Mutating a minibinder against a PAC2 family protein

The target is a PAC2 family protein from Actinomycetota.

Target sequence: MGRVPIEIDEVLSVYWDEFPPLRNPVLLVALRGLFDIGGVATSALDWMVKEREATVVADIDPDPFFDFTQERPEAYLDGEGMRQIRWPENEFCVVRYPEGARDLVLLNGVEPHLGWPAFTSCVLAVARGLGCNLVVSLGAAAEQVPHTRVPFVVGSTTNDDLAARLGLQRPQYQGPTGVAGVLLQTLDTAGVASVSLRVGVPHYLMNAQHPKSAAALLQHLQHVLGIPTDHATLGDEISRWQELHDGAVEGDPQAAAYVAMLERRHDHLTETMMPTADDLAAELEEFLRGQSDQD

Starting binder: GDYEIFYEVQKALSKMSEEEKLEFFKEFLRFAAKNPDDDGGLSREEVKFLAKLLKKYGDVDISEEQADFIMSMIMNW

The predicted pose of the binder on its target:
Amino acid sequence: MGRVPIEIDEVLSVYWDEFPPLRNPVLLVALRGLFDIGGVATSALDWMVKEREATVVADIDPDPFFDFTQERPEAYLDGEGMRQIRWPENEFCVVRYPEGARDLVLLNGVEPHLGWPAFTSCVLAVARGLGCNLVVSLGAAAEQVPHTRVPFVVGSTTNDDLAARLGLQRPQYQGPTGVAGVLLQTLDTAGVASVSLRVGVPHYLMNAQHPKSAAALLQHLQHVLGIPTDHATLGDEISRWQELHDGAVEGDPQAAAYVAMLERRHDHLTETMMPTADDLAAELEEFLRGQSDQD
Amino acid sequence: GDYEIFYEVQKALSKMSEEEKLEFFKEFLRFAAKNPDDDGGLSREEVKFLAKLLKKYGDVDISEEQADFIMSMIMNW
């Protein structure tokens, strides 16, 4: 038998009827997988909303989108002792920020293995159904940033007008892409503004937690969104992480020299790139302010 | 498909004990220090050494072609 097309209304469940309207909402998407090295973006979203009420407003049926031999469900006993299966979940949550500039919609989920056109169409449907002015895809990539420096946050978009406004060049990459690339294309084709934000992870630490990278991403998001992201409360994790890795380098002159070389490279890039997180964040914030005026 | 090996690598990295993570870090950093590269990216030799460490600590076999694929993805995203 040939493949059966995936119908959006068969895989996307929505629960937002009678939901009070959102204030200037933005959709943040972070998917555990290929483009979230070390789980930095997904853990950053978990951190940002850990003390907030999150209300599930939609979910995507995992069945058409996963190879369960690679994303294996887990059996467990619930609080009543009943056997349950934990499937890979892609739930959309609303988080309200009455003290901030806007409310958020979050997809903090798992990268699908297949069915990407239907999956990204589900994301589009949620963004439109909730009136999101912008979709931000979040990721993390391995870079030659030393563990002793704050990594850069880099933006990209397939939308020509937004790219010009943000001072971003059109992507020139040709080759294999992931679900995040398909998502940006789907959104752009549908006329929904979208941007990808990526934070660096030290290439020699791809097997570790990255609280410094998470904090850098959250600090950038606080500027963009006009809401508190609690990035400053990662200070203790950063200090412990920093001391651990500094200690591991101590007493090894070759390793220390290599880290020092990476530091000089990073510091030179900081001086010559004239960029600040403030410049990109300010342009994105101003774009969002203009979208609110049209409502 | 080609993404399968990347997911296996991520799972192997997440399962390491804290002691194994620190040893992985030290071994990779010592290797990189002996072969410094100013071009701003992972070298092919560094990617091949990563494959050796993943076998040692994660019991994941990566072919040279799979290592080239991983390097291509890391360098372009």

All structures and outcomes here come from computer prediction rather than measurement, and real binding may differ.

In the binder's first helix, Tyr7 hydrogen bonds to the target's Glu111 and lies against His113, while Leu13 touches its Asn207. What do Tyr7Arg and Leu13Phe do together?

Prediction: The modelled interaction gets stronger, and this design becomes the current lead. Arg7 forms a salt bridge with the target's Glu71, despite sitting near its like-charged Arg32. Phe13 meets the target's Met206, and binder Tyr3 takes over the hydrogen bond to Glu111. Either the charge pair or the nonpolar contact could be responsible.

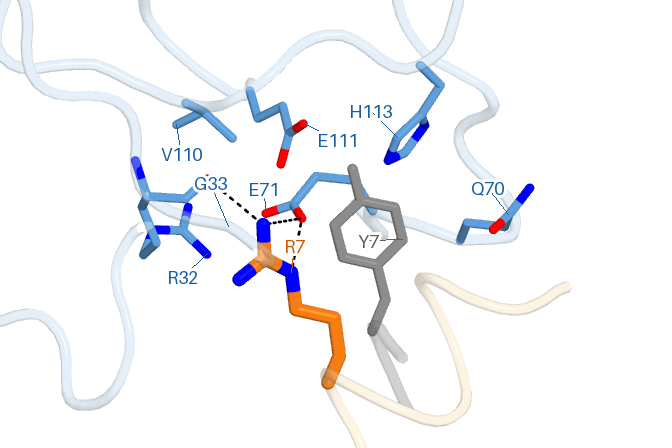
Tyr7Arg near the target's Arg32, Glu71, Glu111 and His113, with the old side chain gray, the new one orange and target residues blue. Dashes in these pictures mark polar contacts in a single prediction; the text counts only contacts that most of the models share.

Ala33, in helix 2, touches the target's Gln254 and Tyr258. Ile74, in helix 4, contacts its Leu34, Ile37 and Ala142, sharing a backbone hydrogen bond with Ala142. How do Ala33Ile and Ile74Leu fare?

Prediction: The pair underperforms in silico and is dropped. No reliable binding pose emerges. Isoleucine may crowd position 33, or leucine's different branching may fit poorly at 74.

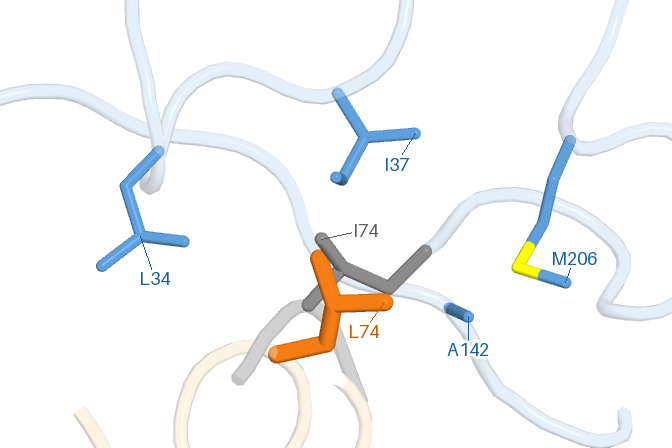
Ile74Leu beside the target's Leu34, Ile37 and Ala142.

Phe6, in helix 1, rests on the target's Gly33, Leu34 and Ile37, and Arg7 pairs with its Glu71. What follows from Phe6Gln with Arg7Met?

Prediction: The predicted effect is negative, and the current lead stays. The binder cannot be placed with confidence. Putting a polar amide on a nonpolar patch could be costly, as could removing the salt bridge.

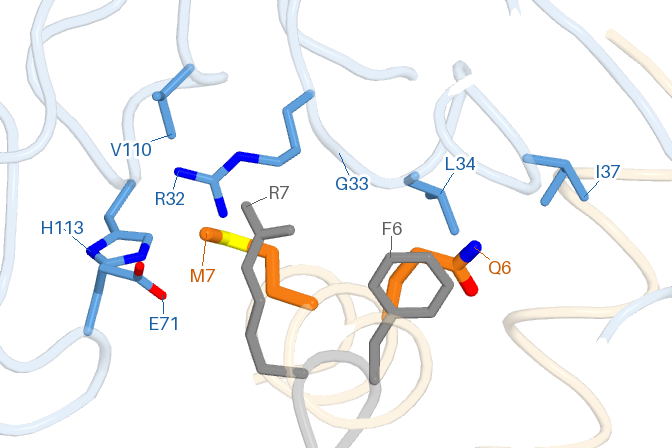
Phe6Gln and Arg7Met near the target's Gly33, Leu34, Ile37 and Glu71.

Phe13 touches the target's Met206, and Met75, in helix 4, lies against its Ala142 and His203. What happens with Phe13Leu and Met75Arg?

Prediction: This step brings a predicted loss, so neither mutation is kept. Leu13 returns to the target's Asn207, and Arg75 finds no stable partner. Binder Met71 also leaves Met206, and the Arg7 salt bridge disappears. Reduced nonpolar contact may contribute, though the two mutations cannot be separated.

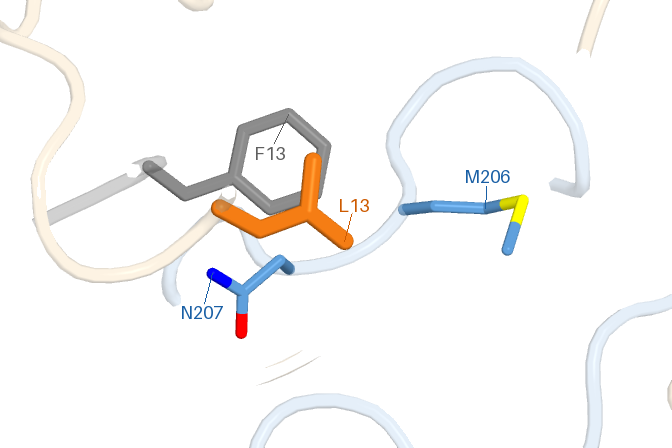
Phe13Leu beside the target's Met206 and Asn207.

Phe28, in helix 2, sits against the target's His203 and Tyr204. What does adding a hydroxyl through Phe28Tyr do?

Prediction: The modelled interaction is essentially unchanged, and Phe28 stays. Tyrosine keeps both contacts and hydrogen bonds to His203. The shared ring probably does the work, since the new bond may only repay the cost of taking polar groups out of water.

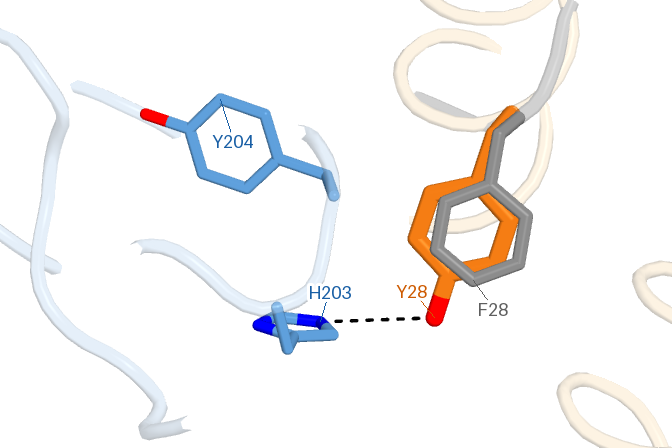
Phe28Tyr with the target's His203 and Tyr204.

Gly41, in a binder loop, grazes the target's Gln144, while Ile74 contacts its Leu34, Ile37 and Ala142. What comes of Gly41Pro with Ile74Ala?

Prediction: The predicted effect is neutral, and the pair is set aside. The binder's backbone at positions 40 and 41 now hydrogen bonds to Gln144, while Ala74 retains only Ile37. A gain in the loop may offset lost packing, or both changes may matter little.

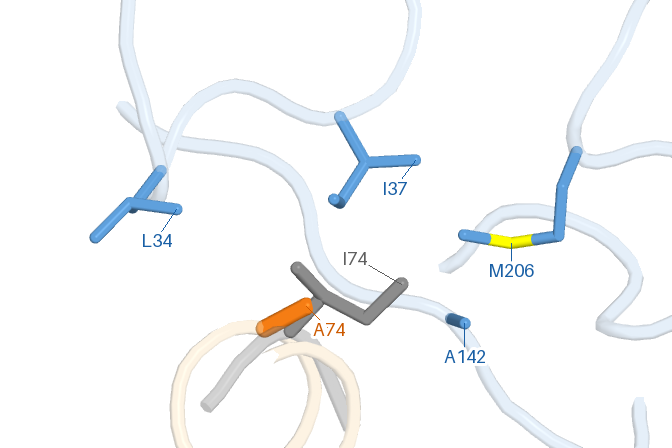
Ile74Ala near the target's Leu34, Ile37 and Ala142.

Glu4, in helix 1, touches the target's Gln70 and makes a backbone hydrogen bond with it, and Arg7 bridges to its Glu71. Where do Glu4Arg and Arg7Met take the design?

Prediction: It performs about as well in silico as the current lead, which stands. Arg4 still touches Gln70, Met7 has no lasting contact, and binder Tyr3 loses the target's Glu111. The salt bridge seems dispensable here, which makes Phe6Gln the likelier cause of the earlier loss involving Arg7Met.

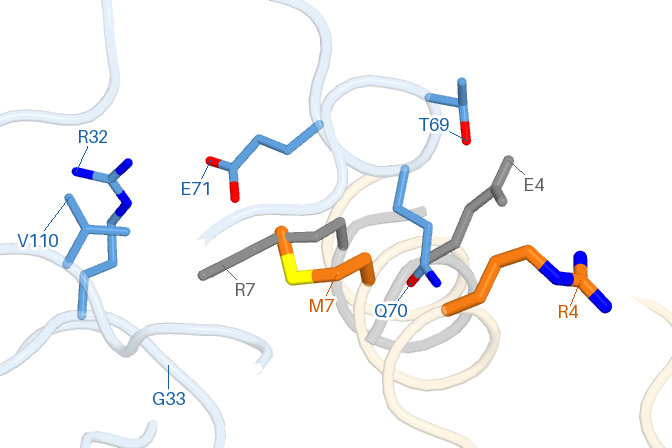
Glu4Arg and Arg7Met near the target's Arg32, Gln70 and Glu71.

The binder's terminal Trp77 spreads across the target's Phe35, Gly139, Ala140, Ala141 and Arg198, with a backbone hydrogen bond to Arg198. What is the effect of Trp77His?

Prediction: There is no clear predicted gain or loss, and tryptophan remains. His77 holds no steady contact, but neighboring Asn76 forms hydrogen bonds with the target's Glu143 and Arg198. The chain end may compensate by rearranging.

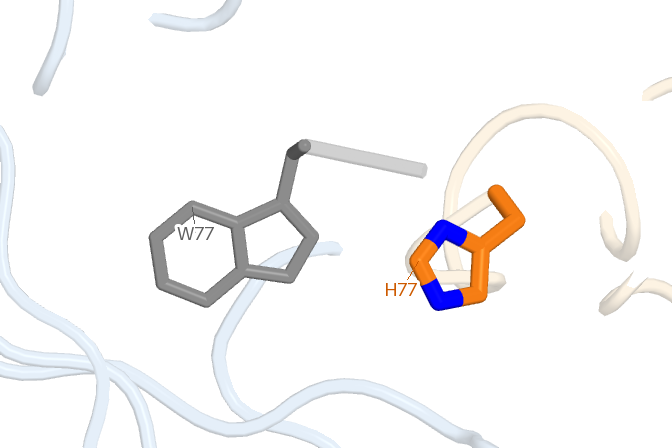
Trp77His, with the old binder laid onto the new pose and no target residue close enough to draw.

In the loop after helix 2, Asp39 has no consistent target contact, and Gly40 brushes the target's Gln144 and Arg265. What about Asp39Gly with Gly40Pro?

Prediction: The new design outperforms in silico and takes over as the current lead. Both residues only skim Gln144 and Arg265, so contacts do not explain the gain. Flexible glycine followed by rigid proline may favor a suitable loop shape.

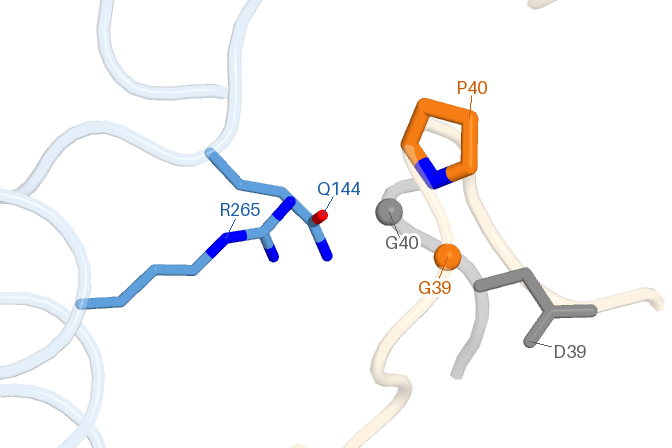
Asp39Gly and Gly40Pro beside the target's Gln144 and Arg265.

In the same loop, Pro36 makes no steady contact, and Leu42 leans on the target's His203. How does the design respond to Pro36Arg and Leu42Phe?

Prediction: The modelled interaction gets weaker, and both are discarded. Arg36 finds no partner, while Phe42 reaches the target's Ala142 as well as His203. Binder Gly41 gains a backbone hydrogen bond to Gln144, but Ile74 loses its bond to Ala142. The larger ring may displace Ile74, or removing proline may loosen the loop.

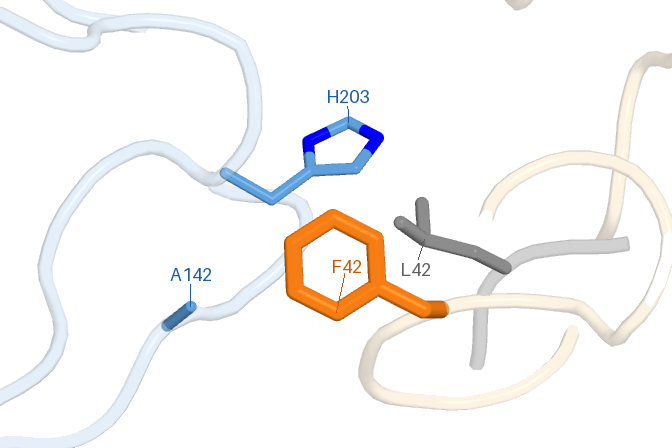
Leu42Phe with the target's Ala142 and His203.

Ile74 lies among the target's Leu34, Ile37 and Ala142. What does Ile74Phe do on its own?

Prediction: The result is a predicted loss, so isoleucine is retained. Phe74 touches only Ile37, the backbone bond to Ala142 goes, and binder Phe6 loses Ile37. Since alanine was tolerated alongside Gly41Pro, this site may be more sensitive to bulk and shape than to being underfilled.

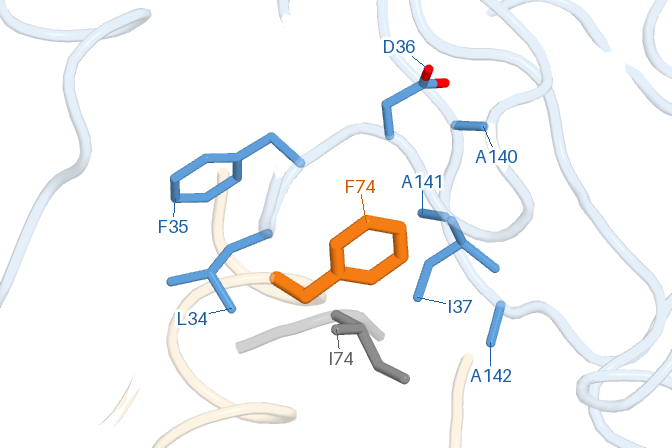
Ile74Phe among the target's Leu34, Phe35, Ile37 and Ala142.

Phe25, in helix 2, contacts the target's Tyr204, Leu205, His245, Ala248 and Val249. What happens when Phe25Gln replaces that ring with an amide?

Prediction: The modelled interaction gets much stronger, making this the current lead. Gln25 keeps Leu205 and hydrogen bonds to the target's Asn207. Elsewhere, binder Pro40 and Gly41 form backbone hydrogen bonds with the target's Gln144, and Leu42 replaces Phe13 and Met71 against its Met206. The slimmer, polar side chain probably suits Asn207 and lets the binder settle differently.

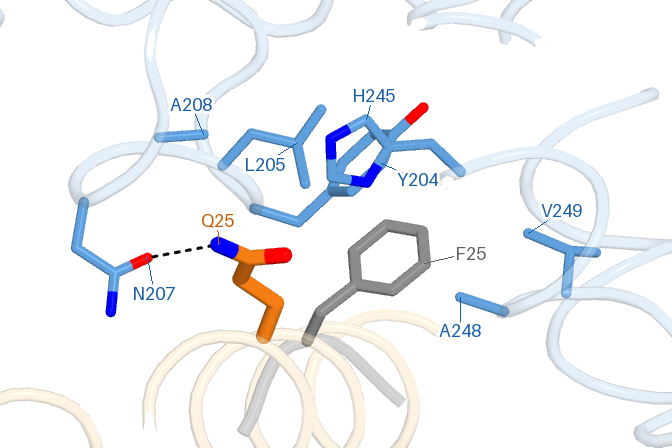
Phe25Gln near the target's Tyr204, Leu205, Asn207 and His245.

Further along helix 2, Phe28 contacts the target's His203 and Tyr204, and Leu29 nestles against its Tyr204, Ala255 and Tyr258. What do Phe28Tyr and Leu29Gln bring?

Prediction: The predicted effect is strongly negative, and the pair is rejected. No trustworthy pose remains. Phe28Tyr alone was neutral in an earlier lead, so suspicion falls on Leu29Gln, which puts a polar group in largely hydrophobic surroundings.

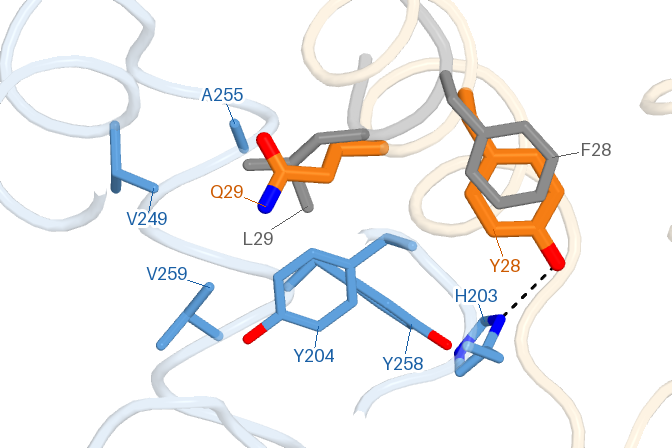
Phe28Tyr and Leu29Gln near the target's His203, Tyr204, Ala255 and Tyr258.

Trp77 now touches the target's Phe35, Ala180, Ser196 and Arg198. How does Trp77Gln compare?

Prediction: The modelled interaction holds about level, and the current lead is unchanged. Gln77 keeps Phe35 and makes a backbone hydrogen bond to Arg198. Together with the histidine result, this suggests the large terminal ring is optional.

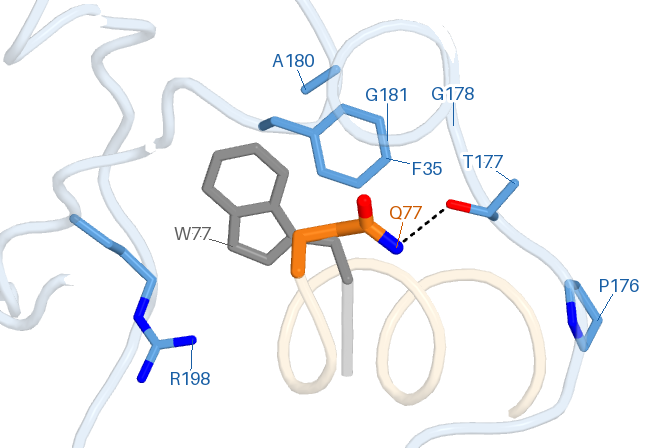
Trp77Gln near the target's Phe35, Ala180 and Arg198.

The best design carries Tyr7Arg, Leu13Phe, Phe25Gln, Asp39Gly and Gly40Pro. It far outperforms the start in silico, with a confidently predicted interface.

Final binder: GDYEIFREVQKAFSKMSEEEKLEFQKEFLRFAAKNPDDGPGLSREEVKFLAKLLKKYGDVDISEEQADFIMSMIMNW

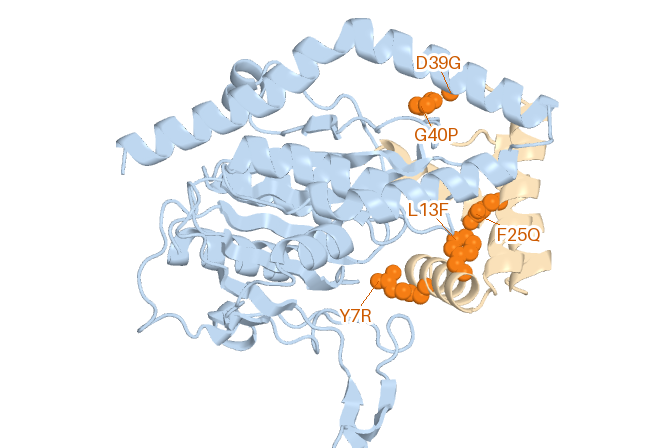
The whole final complex, with the target pale blue, the binder pale orange and side chains that differ from the start as orange spheres.

What does this target want from a binder? The predictions favor glutamine at binder position 25, bonded to the target's Asn207, and an aromatic ring at 28 against its His203 and Tyr204. Gly39 and Pro40 are favored as a pair, in a loop whose backbone bonds to the target's Gln144. Paired mutations suggest keeping hydrophobic Leu29 against the target's Tyr204 and Tyr258, and Phe6 against its Leu34. Isoleucine suits position 74, while 4, 7 and 77 appear more forgiving, and Arg7 holds no steady contact in the final complex.

The predictions disfavor phenylalanine at 25 or 74 and, less certainly, glutamine at 6 or 29. Ile33 with Leu74, Leu13 with Arg75, and Arg36 with Phe42 also bring predicted losses, though the responsible member of each pair is unknown.